Mutating a minibinder against a mycothiol-dependent isomerase domain protein

Our target was the mycothiol-dependent maleylpyruvate isomerase metal-binding domain-containing protein from Actinomycetes.

Its sequence, possibly just one domain, was: MDHEARWYAIEQERLHLADMLESLTPHEWDAPSLCEGWRVRDVAAHVALGANPPLRAAAREAIRTYGRFNKMNQALGIAYGSRPVDQIVAALRKHAASRKLPPITNQRNILADTLIHAQDIALPLSRDHHMPVELARDSADRLWEMIWPMWAKRRYRGVRFTATDTAWSAGRGSDVHGPISALLMVLGGRRATLSHLSGDGLPHLTPRV

Our 72-residue minibinder began as: LREELLSLLARALKKFIKFGGPKNIKRIFNIDDDDDDDDDDDDDDDDDAEALQEIAELGFLIIMIIILLINE

Predicted complex (target, then binder):
């Protein structure tokens, strides 16, 4: 996927997420997400922070958590997720076209993060949020090749993933197949889409997610 | 605060080097160009995975300390 096309896609997916967030009820904003310990509002704040990183606050939190990346992100997401929800949506729209990168990340990670976190919000709320097949394929390639922090090759050793709606496959072993969007969520460690997958490898995959 | 950050940076760097951080930094953060022929999937690597996790978090901490020092 072209570098300029990927920035355009990130902008569009940030705007699509903002559109869904504007339709949420107050109860939905406070509902649990697929991210342990984060409400829907906390995930939304995390995506917005990725577009305009508060570098000093992030650095202080990273030091306070001794470099524990997930704990730092969790704390920042909760802190910024506690703001009025209209400010969270406004920040996401304002910075939708931003090409700023948090430290220790890249453009491909930001696209994958945006796609997956939109589903971390939508799936628990039973809302349909479209994930474009070509974007999901691009992000699946990224998550498969990634070492830290996902470790997909180790985590899913012995499984061969095959998409049913696009030309994509990864890994070796027992077959697991389904929509590329469901495969992307599994590569990101989410169990919510396992019911969309099939294949003889599914019993081997399921305890590893 | 600056002296405390410099002391923490020095300790983190020392530990990072001790754990082989410079040798592994490209691989961990995916800074490597994809022309490298990775032939691993060698798989008594569970201990390596824990070590690489520690190296990644130390590297992240080091960068965050540097960012705060520059902005202080």
């Amino acid at each position: 996927m072209d570098h300029e096309a990927r920035w355009y896609a990130i902008e569009q997916e940030r705007l699509h997420l903002a559109d869904m967030l504007e339709s949420l009820t107050p109860h939905e904003w406070d509902a649990p997400s697929l991210c342990e310990g984060w409400r829907v509002r906390d995930v939304a704040a995390h995506v917005a922070l990725g577009a305009n990183p508060p570098l000093r606050a992030a650095a202080r939190e990273a030091i306070r958590t001794y470099g524990r990346f997930n704990k730092m992100n969790q704390a920042l997401g909760i802190a910024y997720g506690s703001r009025p929800v209209d400010q969270i949506v406004a920040a996401l729209r304002k910075h939708a076209a931003s090409r700023k990168l948090p430290p220790i990340t890249n453009q491909r990670n930001i696209l994958a993060d945006t796609l997956i976190h939109a589903q971390d919000i939508a799936l628990p709320l039973s809302r349909d949020h479209h994930m474009p097949v070509e974007l999901a394929r691009d992000s699946a390639d990224r998550l498969w090749e990634m070492i830290w922090p996902m470790w997909a090759k180790r985590r899913y050793r012995g499984v061969r993933f095959t998409a049913t709606d696009t030309a994509w496959s990864a890994g070796r072993g027992s077959d697991v197949h389904g929509p590329i969007s469901a495969l992307l969520m599994v590569l990101g460690g989410r169990r919510a889409t396992l019911s969309h997958l099939s294949g003889d490898g599914l019993p081997h995959l399921t305890p590893r997610v | 605060l600056r002296e405390e950050l410099l002391s923490l940076l020095a300790r983190a760097l020392k530990k990072f080097i001790k754990f082989g951080g410079p040798k592994n930094i490209k691989r961990i953060f995916n800074i490597d160009d994809d022309d490298d022929d990775d032939d691993d999937d060698d798989d008594d690597d569970d201990d390596d995975a824990e070590a690489l996790q520690e190296i990644a978090e130390l590297g992240f901490l080091i960068i965050m300390i540097i960012i705060l020092l520059i902005n202080e």

Every structure and binding outcome here came from computation rather than experiment.

We began with two binder mutations, E to D at position 57 and I to R at position 65. Under these, the predicted interface became far weaker. In the binder's third helix, E57 had formed a salt bridge with target R68, and I65 had rested against target I63. The candidate could not be placed reliably. A charge at a hydrophobic contact was a plausible cause, but the shortened acid could also have contributed.

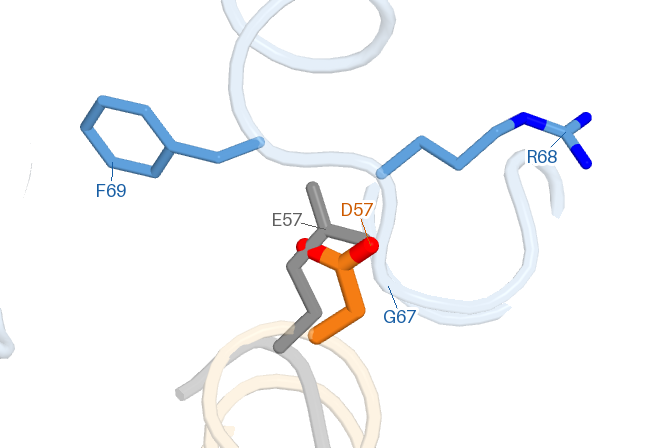
E to D at position 57 beside target G67, R68 and F69, with the old side chain gray, the new one orange and the target's residues blue. In every panel, a dashed line is a polar contact in that particular model; the description keeps to bonds found in a majority of the models.

The candidate with E to F at position 57 showed essentially no change in predicted affinity, so the baseline stood. The ring lay against target G67, R68 and F69, while the salt bridge disappeared, as did a hydrogen bond from binder Q53 to target W148. New packing may have offset those losses.

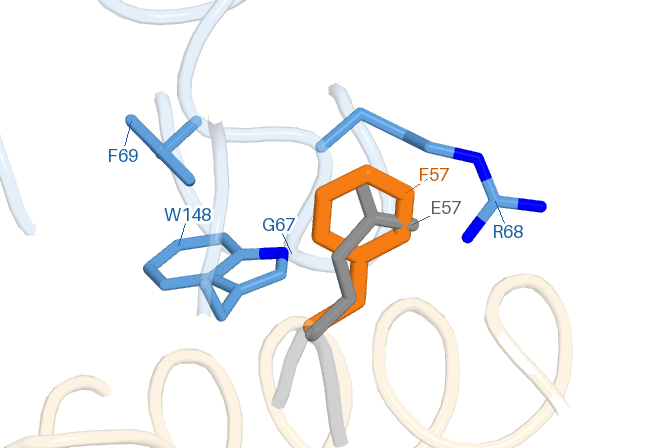
E to F at position 57, with target G67, R68, F69 and W148.

For D to E at position 34, modelled binding was about the same, and the mutation was not kept. Neither acid made a lasting contact with the target from this binder loop.

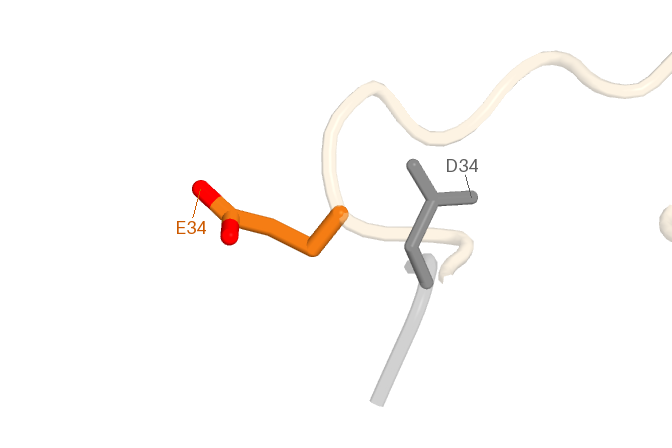
D to E at position 34, with the old binder laid onto the new pose and no target residue near enough to draw.

The binder bearing L to I at position 61 and I to T at position 63 was predicted to engage the target less tightly than the baseline. Binder L61 had touched target I63, Y66 and G67, while the binder's own I63 had met target I104. No dependable pose emerged. Either the altered branching at 61 or the smaller, more polar threonine could have disturbed this hydrophobic face of the third helix.

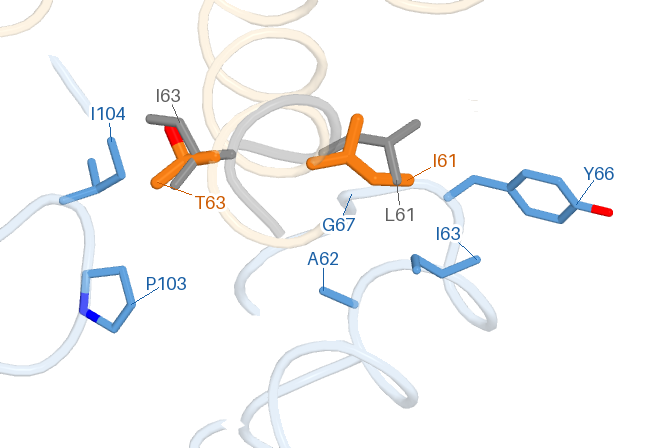
L to I at position 61 and I to T at position 63, with target I63, Y66, G67 and I104.

With I to V at position 28 and A to F at position 49, the binder was predicted to bind far more strongly, and this became the baseline. In the third helix, A49 had reached only target R154, whereas F49 also met target W151. In the second helix, V28 kept isoleucine's contact with target W148 and added a hydrogen bond between their backbones. Nearby, binder N30 gained hydrogen bonds to target R142 and E145, and binder I31 reached target I104, although binder Q53 lost its bond to target W148. An aromatic ring suits the flat faces of tryptophan and arginine, and the smaller valine may have let the backbone settle closer, but neither mutation could be credited alone.

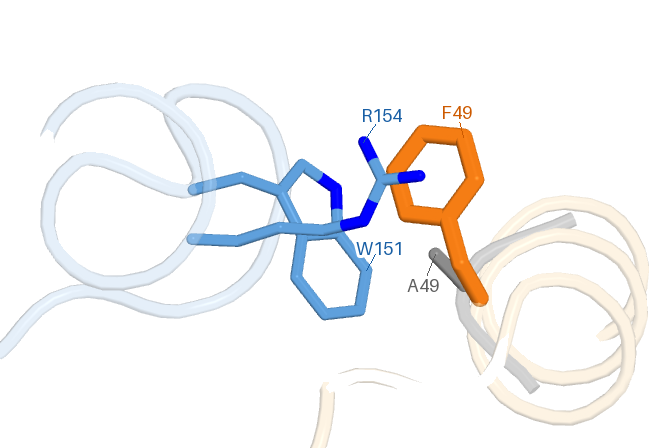
A to F at position 49, with target W151 and R154.

Once the binder acquired F to Y at position 49 and I to N at position 65, the complex was expected to be far less stable. The old residues had covered target W151 and R154, and target I63, respectively. The new pose was too uncertain to read. Both mutations brought polar groups to packing contacts, and either might have been responsible.

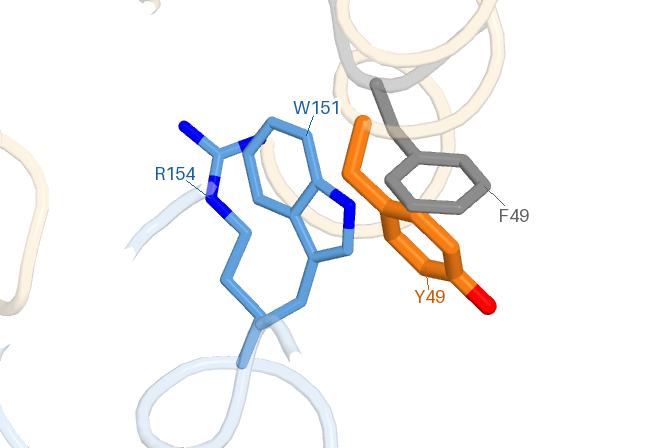
F to Y at position 49, with target W151 and R154.

Under F to R at position 49 and E to D at position 72, the computed interface became far weaker. Binder R49 still touched target W151 but left target R154, perhaps because like charges repel. At the binder's tip, D72 formed a salt bridge with target R56, which E72 had only grazed, while binder I31 lost its hold on target I104 and T105. The new bridge evidently did not make up for what was lost.

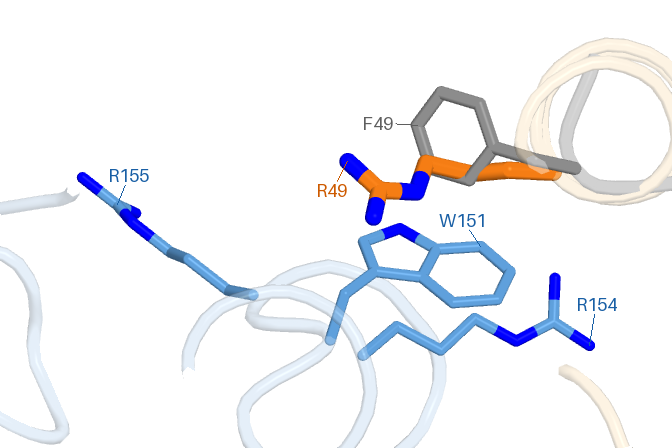
F to R at position 49, with target W151, R154 and R155.

The candidate with L to E at position 68 showed no real change in predicted affinity and was not carried forward. Late in the third helix, leucine had lain against target A59, R60 and I63. Glutamate kept the contact with target I63 and formed a salt bridge with target R60, while binder I67 lost touch with target P103. Charge pairing seemed to replace packing about evenly.

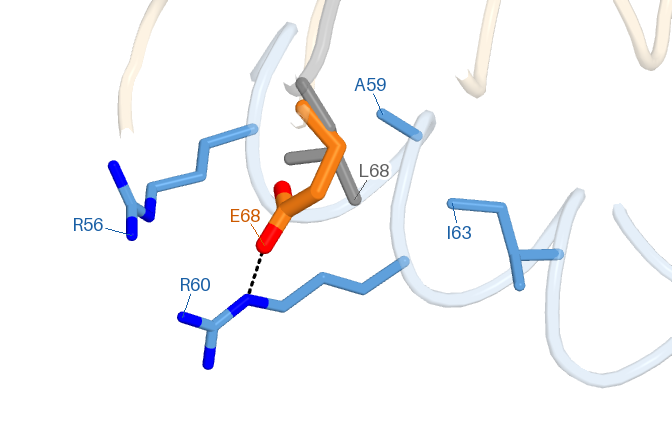
L to E at position 68, with target R56, A59, R60 and I63.

For N to W at position 30 together with F to D at position 49, modelled binding was far worse. In the binder's loop, N30 had hydrogen-bonded to target R142 and E145, whereas tryptophan spread over these and target M146 and I147 without such bonds. Binder V28 also lost its backbone bond, and binder I31 lost contacts. Binder D49 stayed against target W151 and R154, even forming a salt bridge with the latter. The bulky tryptophan may have displaced the loop, or aspartate may have been a poor substitute for a ring.

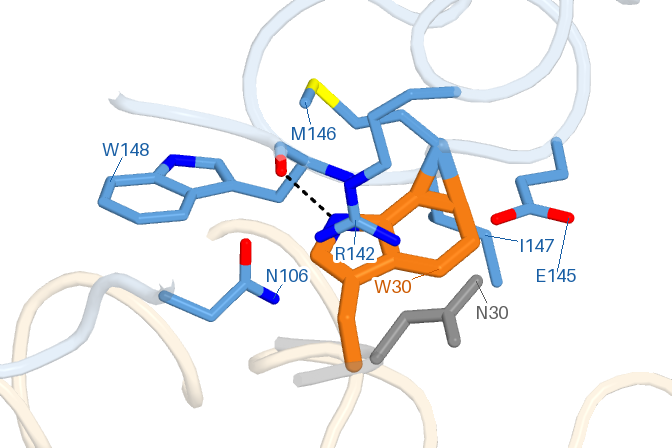
N to W at position 30, with target R142, E145, M146 and I147.

The binder bearing L to K at position 52 was predicted to engage the target about as tightly as the baseline, which stayed in place. Both residues leaned on target W151 from the third helix, so lysine's hydrocarbon stem probably stood in for leucine.

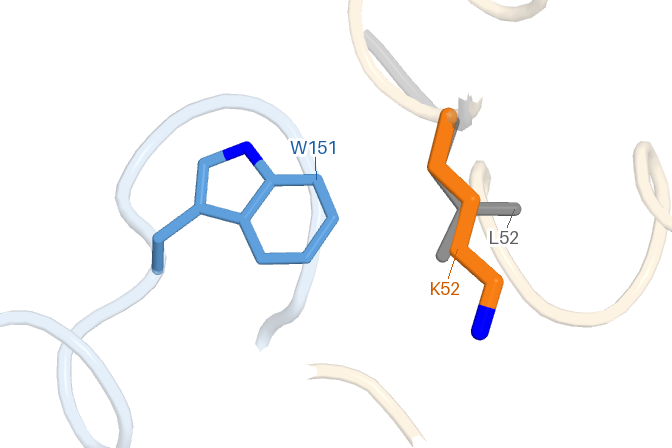
L to K at position 52, with target W151.

With L to V at position 1, predicted binding strength was essentially unchanged, and leucine stayed. Neither residue held a steady contact with the target from this end of the binder.

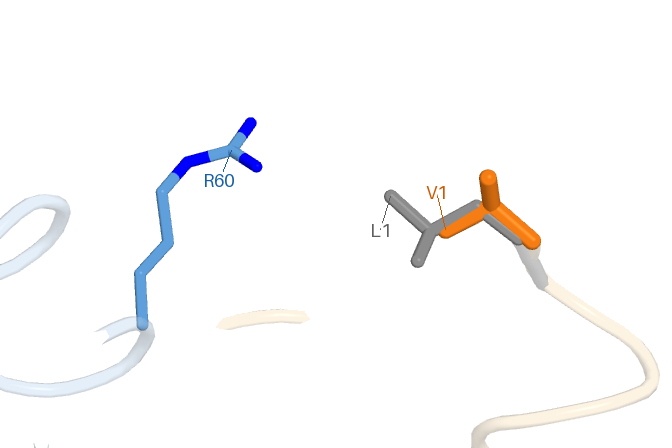
L to V at position 1, with target R60.

When the binder acquired D to W at position 40 and D to Y at position 44, the complex was expected to be less stable. In the loop, W40 just brushed target R172, where D40 had made no lasting contact. In the third helix, D44 had only grazed target R157, whereas Y44 bonded to it through its backbone and lay against target R154. However, binder N30 lost its bond to target E145, and binder I31 left target T105. Those losses, or the removal of negative charge near a basic patch, may have outweighed the additions.

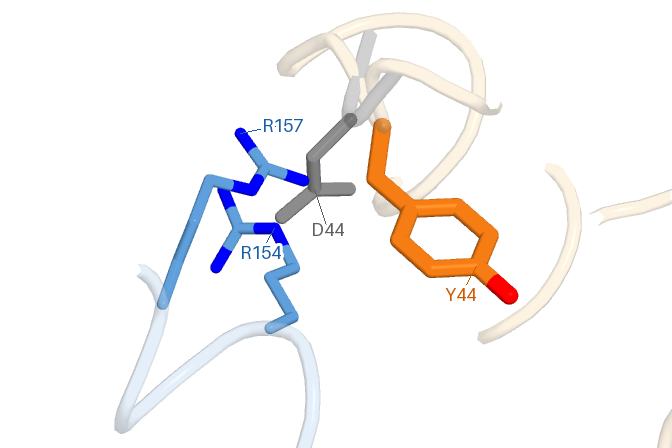
D to Y at position 44, with target R154 and R157.

Under I to Y at position 31, the computed interface became neither clearly stronger nor weaker, and the baseline stood. Isoleucine had nestled against target I104, T105 and N106, while tyrosine only skimmed I104. Binder V28 and N30 lost their hydrogen bonds to the target too. The contacts did not explain why this cost so little.

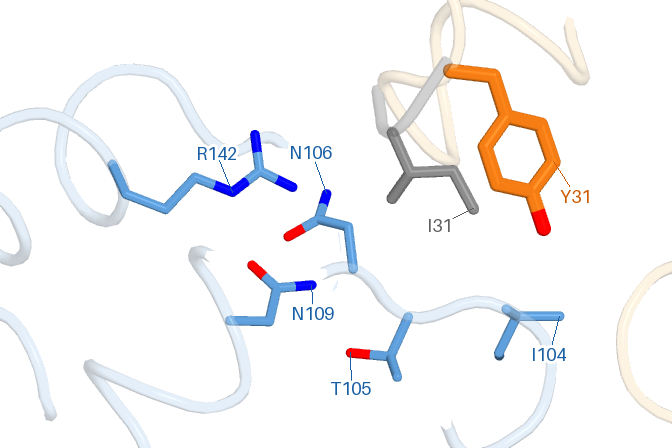
I to Y at position 31, with target I104, T105, N106 and R142.

The candidate with D to N at position 46 and A to P at position 56 showed a large loss in predicted affinity. Binder D46 had formed a salt bridge with target R154, and binder A56 had sat against target W148. No reliable pose was found. Proline lacks the backbone hydrogen a helix needs and may have distorted the third helix, though the lost charge could also have mattered.

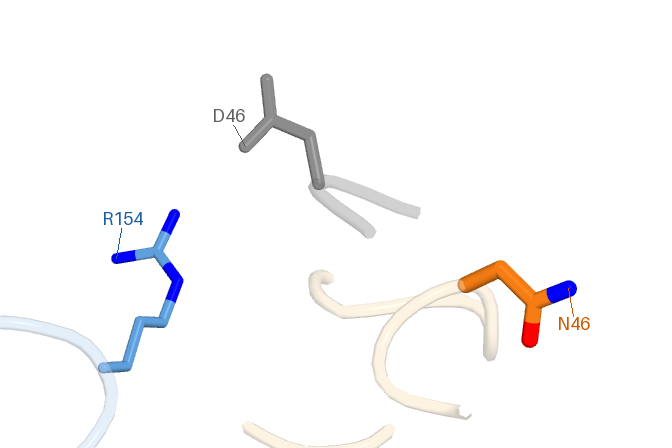
D to N at position 46 near target R154, with the candidate laid onto the earlier design's pose.

For V to S at position 28, modelled binding was far worse. Valine had met target W148 through both its side chain and its backbone, and the serine candidate could not be positioned with confidence. A small polar side chain was presumably a poor partner for that broad ring.

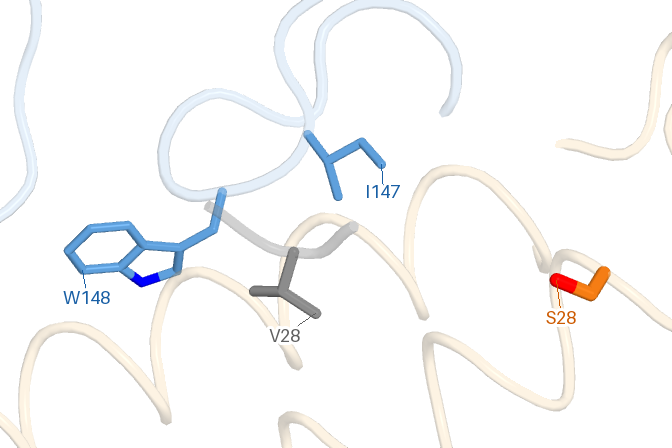
V to S at position 28 near target I147 and W148, with the candidate laid onto the earlier design's pose.

The binder bearing V to A at position 28 was predicted to engage the target less tightly than the baseline. Alanine kept the backbone hydrogen bond with target W148 but lost the side-chain packing. Together with the larger loss for serine, this suggested that the site needed hydrophobic bulk as well as that bond.

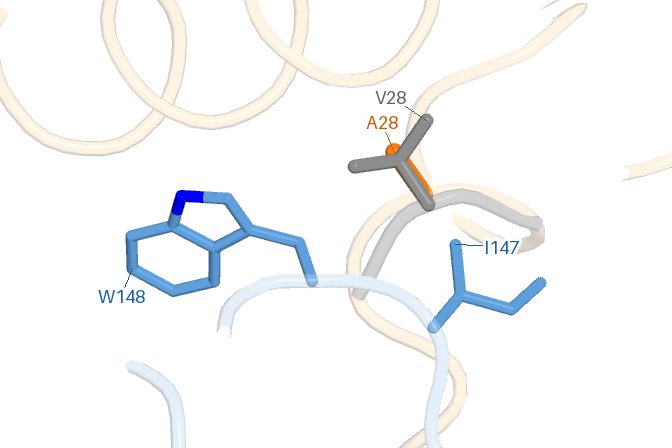
V to A at position 28, with target I147 and W148.

With E to R at position 57, the binder was predicted to bind more strongly, and this became the baseline. Arginine gave up glutamate's salt bridge with target R68, stayed against target G67 and hydrogen-bonded to the backbone of target Y66. Elsewhere, binder N30 traded its bond to target E145 for another to target R142. A long hydrogen-bond donor apparently suited this target loop better than the charge pair had.

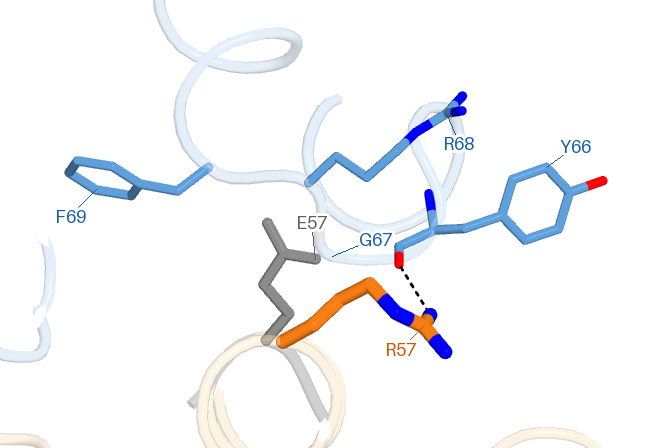
E to R at position 57, with target Y66, G67, R68 and F69.

The best design overall thus carried I to V at position 28, A to F at position 49 and E to R at position 57. It was predicted to bind far better than the start, with a confidently modelled interface.

Its sequence was: LREELLSLLARALKKFIKFGGPKNIKRVFNIDDDDDDDDDDDDDDDDDFEALQEIARLGFLIIMIIILLINE

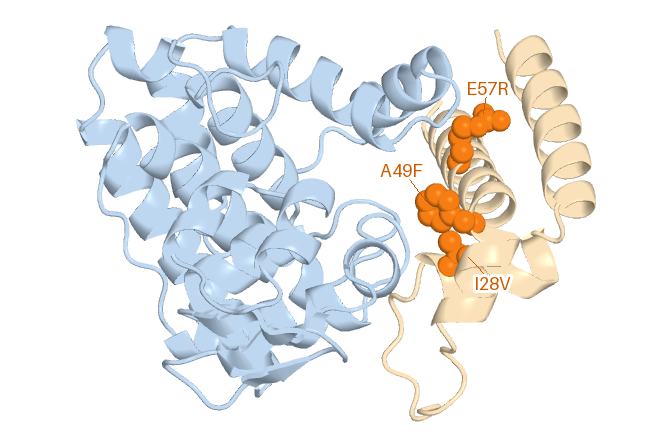
The whole final complex, with the target pale blue, the binder pale orange and the side chains that differ from the start as orange spheres.

So what did this target want? The predictions favored hydrophobic partners for the tryptophans at its interface: valine at binder position 28 against target W148, and phenylalanine at 49 against target W151 and R154. They preferred arginine at 57, reaching the backbone of target Y66. Binder F60, L61, I63, M64 and I65 formed a hydrophobic face over the target's surface around I63 and I104, though F60 and M64 were never varied. Binder N30 supplied hydrogen bonds, and binder D40 and D46 paired with target K153, R154 and R157. Binder positions 1, 31, 34, 52 and 68 each tolerated the mutation tried.

Most directly, the predictions argued against a smaller or polar residue at binder position 28. On the less certain evidence of paired mutations, they also disfavored polar or charged groups at 49, 63 and 65, altered branching at 61, bulk at 30, proline at 56, and removing the acids near the target's basic patch.